Side-chain swaps in a nanobody against RelE

The target is the addiction module toxin RelE from Bacteria candidate phyla, possibly a single domain of it.

Target sequence: MKEKKFTIRFSNKAYHSFKRILQEWQHRVEEAISSLAQSPFYGKKMWGKFQAKRHLRVWPYRIIYEVKEKENLIYILNIAQRRSIGYKCFF

Starting nanobody, numbered sequentially along the chain: QVQLQESGGGLVQPGGSLRLSCAASGSISGVFRMGWYRQAPGKQRELVAAIRVSGSTNYADSVKGRFTISRDNAKNTVYLQMNSLKPEDTAVYYCTALVADDQAIYWGQGTQVTVSS

Here is the predicted structure of the unmutated complex.
Amino acid sequence: MKEKKFTIRFSNKAYHSFKRILQEWQHRVEEAISSLAQSPFYGKKMWGKFQAKRHLRVWPYRIIYEVKEKENLIYILNIAQRRSIGYKCFF
Amino acid sequence: QVQLQESGGGLVQPGGSLRLSCAASGSISGVFRMGWYRQAPGKQRELVAAIRVSGSTNYADSVKGRFTISRDNAKNTVYLQMNSLKPEDTAVYYCTALVADDQAIYWGQGTQVTVSS
């Protein structure tokens, strides 16, 4: 059975953050993001006012994203390094 | 929209070679990174090789020394030369491109590579 094919797009914030990641870590982050195309709901749901959003951990980074199911779209909202950014900066 | 078309897959004996090609077409400008992923039945998709606009490359440990990625910028085409193929290289190989202007990752439909006696 063929799986649904999701496209992946970055917000401006997430894209700029992605480009600033050191090259040795960029491929791990990209690989994890790309794997979401086949498993969009793999990331854990966020709580509180962020319930529509999900996060995926790729040490040392955290990727915040939404699944826009009607559009077959995974929208990457933010990529942040936990140790360098407090929780308020994630959102 | 960007379209990716893979070619060059097939059946080959262990120790053999294949050359995969992936041509990008459409409104493609500022391609940041092109590369290849593969997925064997029952396994997770994994990075095989990638090449950035800068020319720097990245390879999975399992293919280093056997596979070579290269890029023809004039044709917006990426190649994967696969030498010394092993049965564990059997998978569907997917071309991918990260297009800067779109801030998006695109995928091809995949090409089957089978390494078997």

All structures and all shifts in binding described here come from computation, not from measurement.

The first trial made the swap A100->P in the binder's CDR3, where alanine only grazed target Y15. The variant ranked level with the starting design, which remained the running best. Proline grazed Y15 too, suggesting that this position contributed little with either residue.

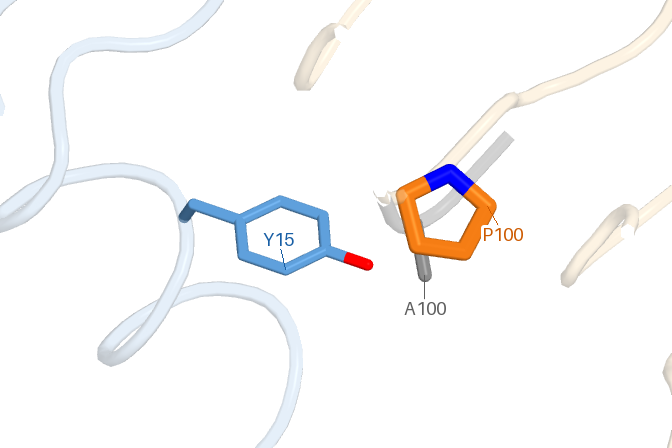
A100->P beside target Y15, with the old side chain in gray, the new one in orange and target residues in blue. In every panel, a dashed line is a polar contact in that particular model; some don't hold up in repeat predictions, and the text doesn't count them.

Next came F32->Y in CDR1, where phenylalanine lay against F18 on a target helix. This design ranked higher and became the running best. Tyrosine rested against target K19 and formed a hydrogen bond with target Q26. Its hydroxyl probably supplied a polar anchor that phenylalanine could not, while the ring still offered a surface for packing.

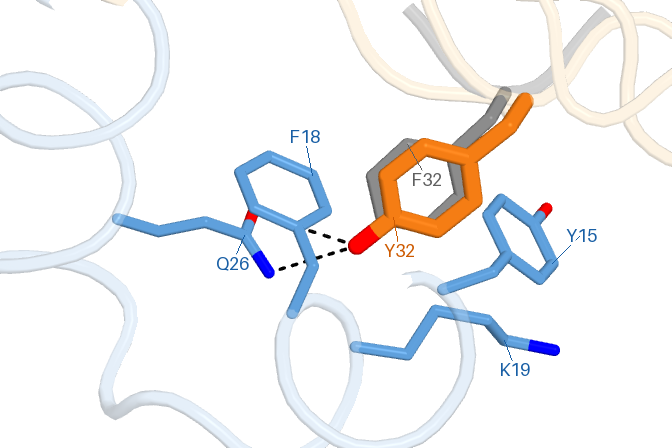
F32->Y with target Y15, F18, K19 and Q26.

The swap Q103->R altered a CDR3 residue that paired backbone to backbone with target F10. The glutamine also hydrogen-bonded to the F10 backbone and to target N12, and leaned on target Y15. Arginine was predicted to strengthen binding and was carried forward. It gave up the N12 bond but kept both kinds of link to F10 and lay along F10, S11, N12 and Y15, while binder L98 gained contact with F10. The longer side chain likely helped by covering more surface while still donating a hydrogen bond.

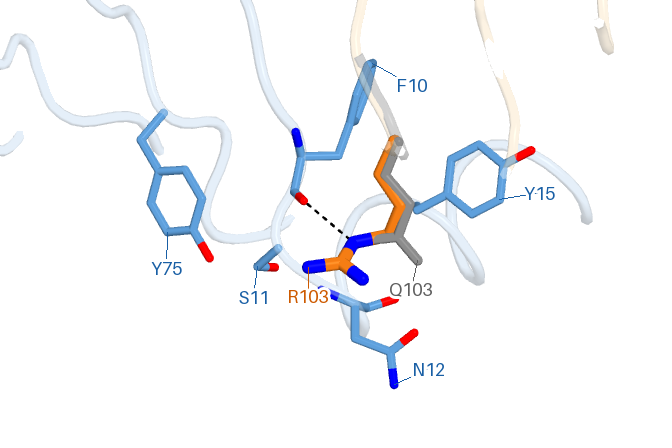
Q103->R with target F10, S11, N12, Y15 and Y75.

In CDR2, N58->E replaced an asparagine that only brushed target H27 in this model. The ranking hardly moved, and asparagine stayed. Glutamate skimmed target Q23, E24 and H27, apparently without finding a firm partner for its charge. New contacts between binder Y37 and target E30 brought no evident gain.

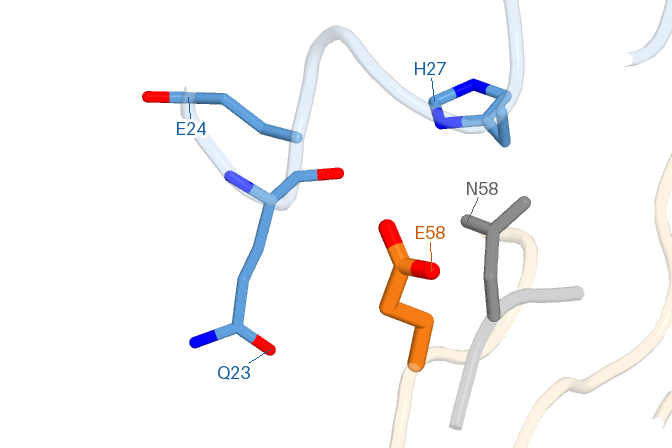
N58->E with target Q23, E24 and H27.

The following trial, L98->M, concerned a CDR3 leucine nestled against the target's aromatic F10, Y15 and F18. Predicted binding was essentially unchanged, so the running best stood. Methionine reached the same rings, as might be expected of another sizeable hydrophobic side chain. Elsewhere, binder Y37 and W107 gained contacts and binder S56 lost a hydrogen bond to target Q23.

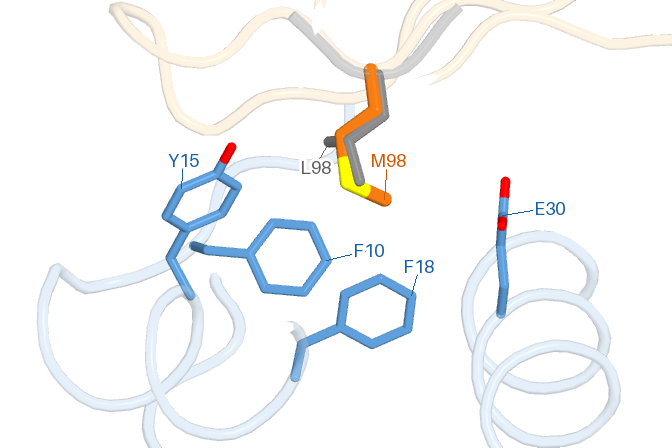
L98->M with target F10, Y15, F18 and E30.

With Y32->W, a larger ring replaced the tyrosine that touched target K19 and Q26 and hydrogen-bonded to the latter. The variant underperformed badly in silico and was dropped. Tryptophan kept only the K19 contact, and binder L98 lost touch with target F10. The bulkier ring probably could not reproduce the Q26 bond and may have disturbed the packing nearby.

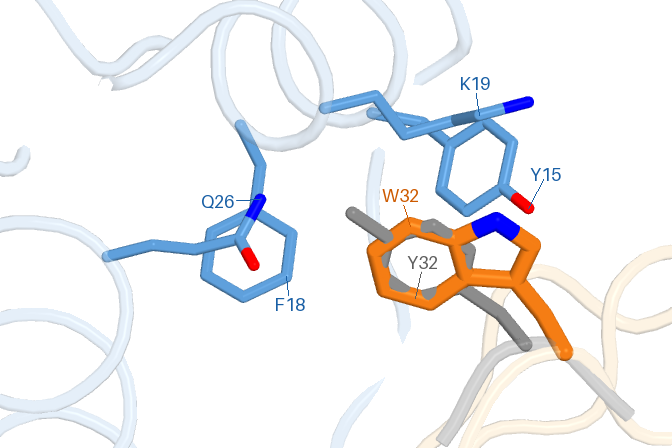
Y32->W with target Y15, F18, K19 and Q26.

R103->L exchanged the arginine that stretched along target F10, S11, N12 and Y15 and bonded to the F10 backbone. This design ranked far lower, and arginine was retained. Leucine preserved the backbone pairing and most of the packing, but lost the S11 contact and the additional hydrogen bond to F10. Glutamine and arginine had both made that bond, so the position seemed to need a side-chain donor as well as bulk.

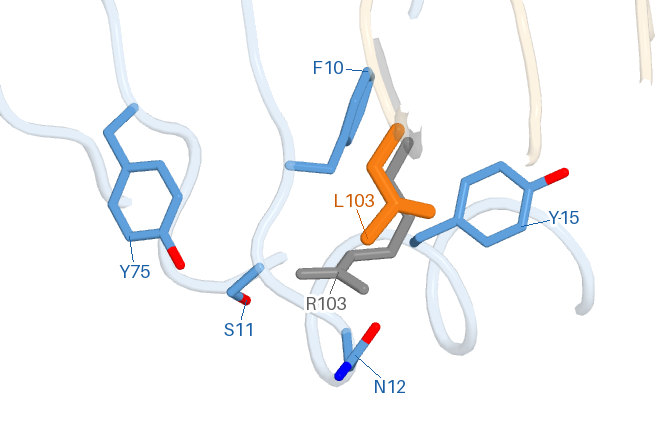
R103->L with target F10, S11, N12, Y15 and Y75.

One position earlier in CDR3, D102->T replaced an aspartate that shared a backbone hydrogen bond with target R9. Threonine outperformed aspartate in silico and joined the running best. It made only glancing contact with R9, so the contacts did not explain the gain.

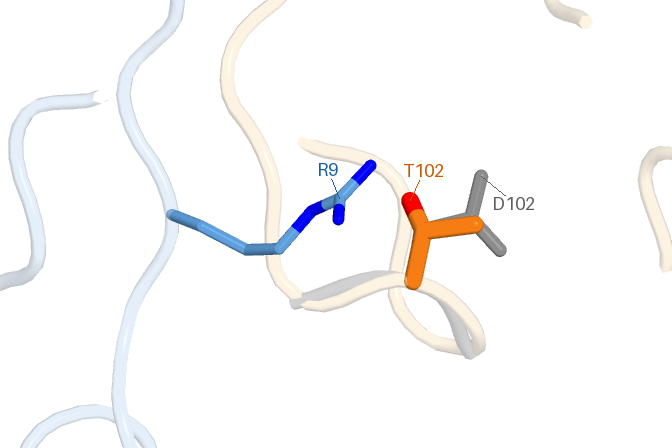
D102->T beside target R9.

The next trial combined G30->S in CDR1 with R52->N in CDR2. The glycine had no lasting contact with the target, while the arginine lay against target Q23 and hydrogen-bonded to target Q26. Together the swaps were predicted to strengthen binding, and both were kept. Serine likewise made no lasting contact, and asparagine held the Q26 bond without packing against Q23. Binder R33 gained contact with target F18, binder Y37 shifted from target E31 to E30, and binder S56 lost a hydrogen bond to Q23. The interface may have settled into a closer fit, but neither swap was tested alone, so neither could take the credit.

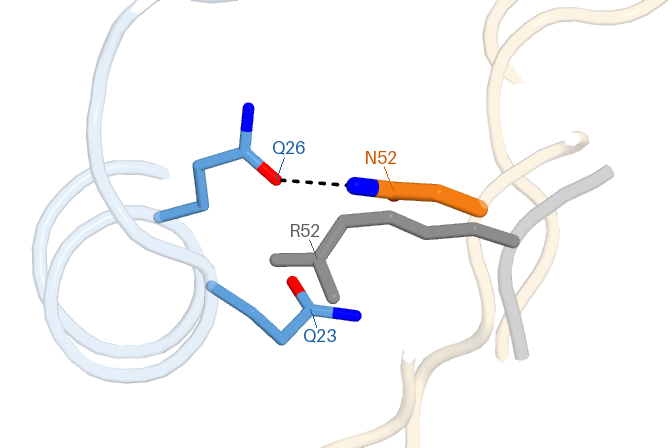
R52->N with target Q23 and Q26.

A104->T and I105->L were also made together, where CDR3 ran alongside a target strand. The alanine touched target R9, and the isoleucine paired with the backbone of target I8 while packing against I8 and F10. The pair ranked about even with the running best and was not adopted. Threonine gained a hydrogen bond to R9, whereas leucine kept the backbone pairing but lost the packing. A gain and a loss may have cancelled, or both may have been minor.

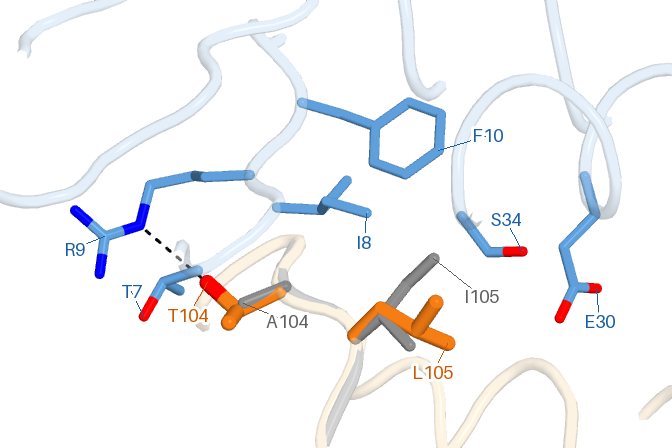
A104->T and I105->L with target T7, I8, R9, F10, E30 and S34.

S54->D put a negative charge at a CDR2 position that had no persistent contact with the target. It made no appreciable difference to predicted binding, and serine remained. Aspartate also stayed clear of the target, which probably left its charge with little to act on.

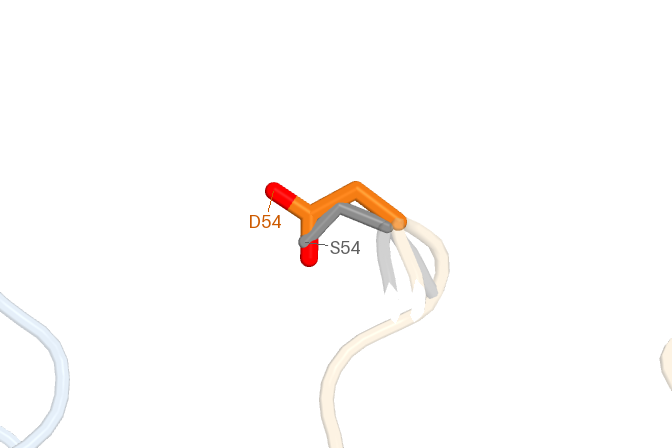
S54->D, with no target residue near enough to be drawn.

L98->A shortened the CDR3 side chain that sat against target F10, Y15 and F18. The swap was predicted to weaken binding sharply and was discarded. The complex could not be modelled with confidence, so no new contacts could be read. Since methionine had substituted well, the likely problem was that alanine's methyl group was too small to fill the space against these rings.

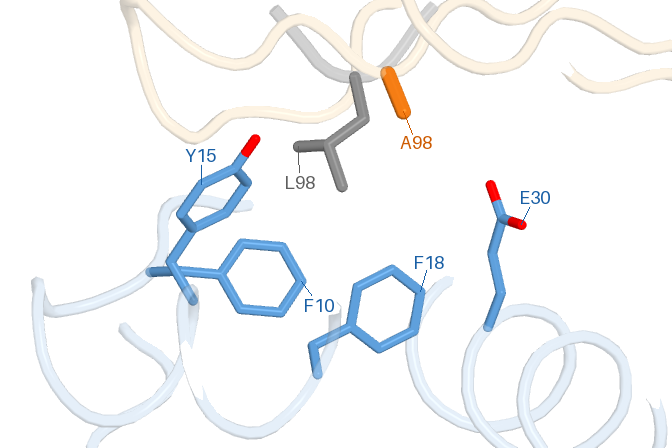
L98->A with target F10, Y15, F18 and E30.

N58->F revisited the CDR2 asparagine, which by now lay against target Q23 and H27 and hydrogen-bonded to H27. The variant performed on a par with the running best in silico and was set aside. Phenylalanine kept only the packing against H27. Binder S56 gained a hydrogen bond to Q23, and binder L47 lost a backbone one to H27. With amide, acidic and aromatic side chains all faring alike, position 58 appeared tolerant.

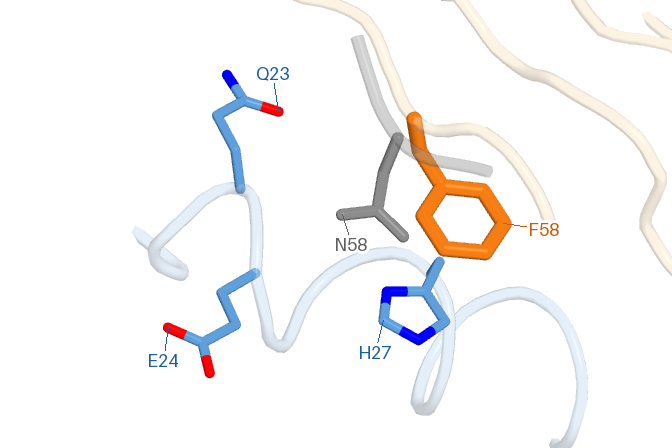
N58->F with target Q23, E24 and H27.

In Y32->R, arginine replaced the tyrosine that now packed against target F18 and K19 and still bonded to target Q26. The design ranked much lower, so tyrosine stayed. Arginine touched target Y15 and K19 but, like tryptophan, missed the Q26 bond. Binder R33 also lost its hold on Q26, and binder R103 came close to the similarly charged target R9. Despite new hydrogen bonds from binder S56 and T102, the loss of tyrosine's fit and its Q26 anchor probably dominated.

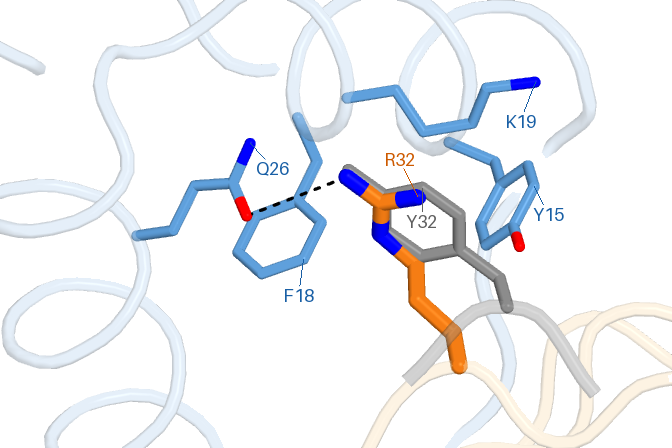
Y32->R with target Y15, F18, K19 and Q26.

T57->I changed a CDR2 threonine that was only just in reach of target Q23. Predicted binding held steady, and the swap was not kept. Isoleucine made the same faint contact, so its extra hydrophobic surface seemingly went unused.

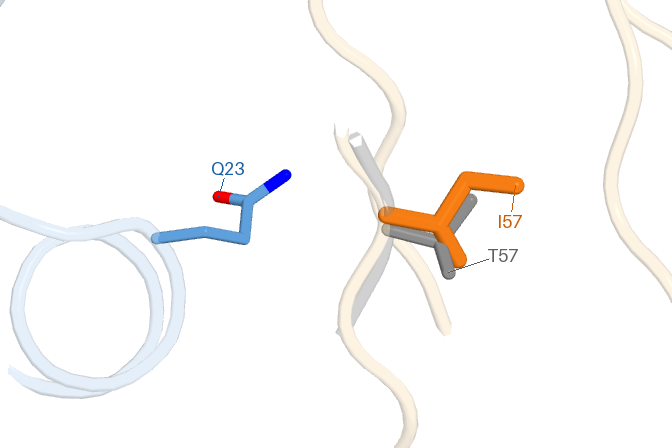
T57->I beside target Q23.

S56->A removed the hydroxyl from a CDR2 serine that had a backbone hydrogen bond with target Q23. This variant ranked neither higher nor lower, leaving the running best in place. Alanine kept the bond and added some packing against Q23, which suggested that the hydroxyl was dispensable.

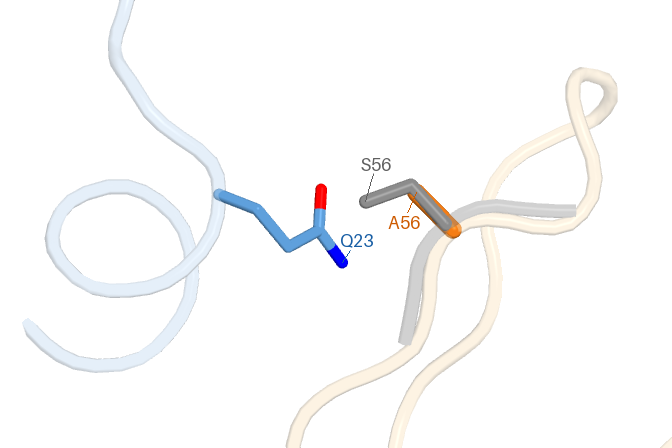
S56->A beside target Q23.

The best design overall carried G30->S, F32->Y, R52->N, D102->T and Q103->R. It ranked far higher than the starting nanobody, and its interface was predicted with confidence.

Final sequence: QVQLQESGGGLVQPGGSLRLSCAASGSISSVYRMGWYRQAPGKQRELVAAINVSGSTNYADSVKGRFTISRDNAKNTVYLQMNSLKPEDTAVYYCTALVADTRAIYWGQGTQVTVSS

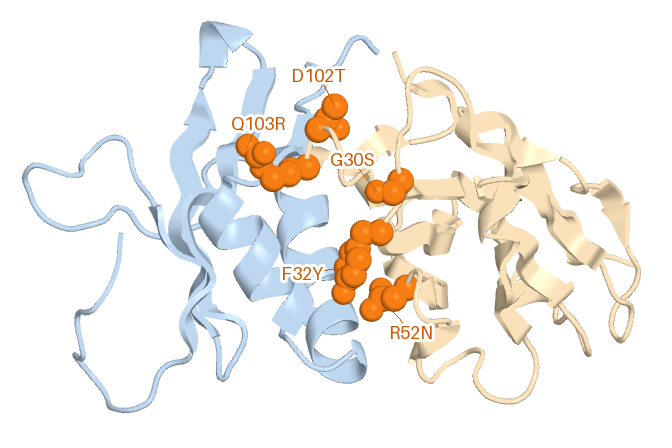
The whole final complex, with the target in pale blue, the binder in pale orange and the side chains that differ from the start as orange spheres.

Against this target, the predictions favored particular chemistry at binder positions 32, 98 and 103. Position 32 did best with tyrosine, which could both pack against target F18 and K19 and hydrogen-bond to Q26. Position 98 called for a sizeable hydrophobic side chain, leucine or methionine, against target F10, Y15 and F18. Position 103 favored a long hydrogen-bond donor, with arginine the best of those tried, spanning target F10 to Y15.

The final model was also supported by backbone pairing of binder R103 and I105 with the target strand, and by a salt bridge from binder R33 to target E30. Framework residues Y37, L47 and W107 lay along the target helix from H27 to S34. R33 and these framework residues were never swapped, so their individual importance was untested. Threonine was preferred to aspartate at binder position 102 for no clear reason, and S30 and N52 were supported only as a pair. Binder positions 54, 56, 57, 58 and 100 accepted the swaps tried without benefit. The predictions argued most strongly against tryptophan or arginine at 32, alanine at 98, and leucine at 103.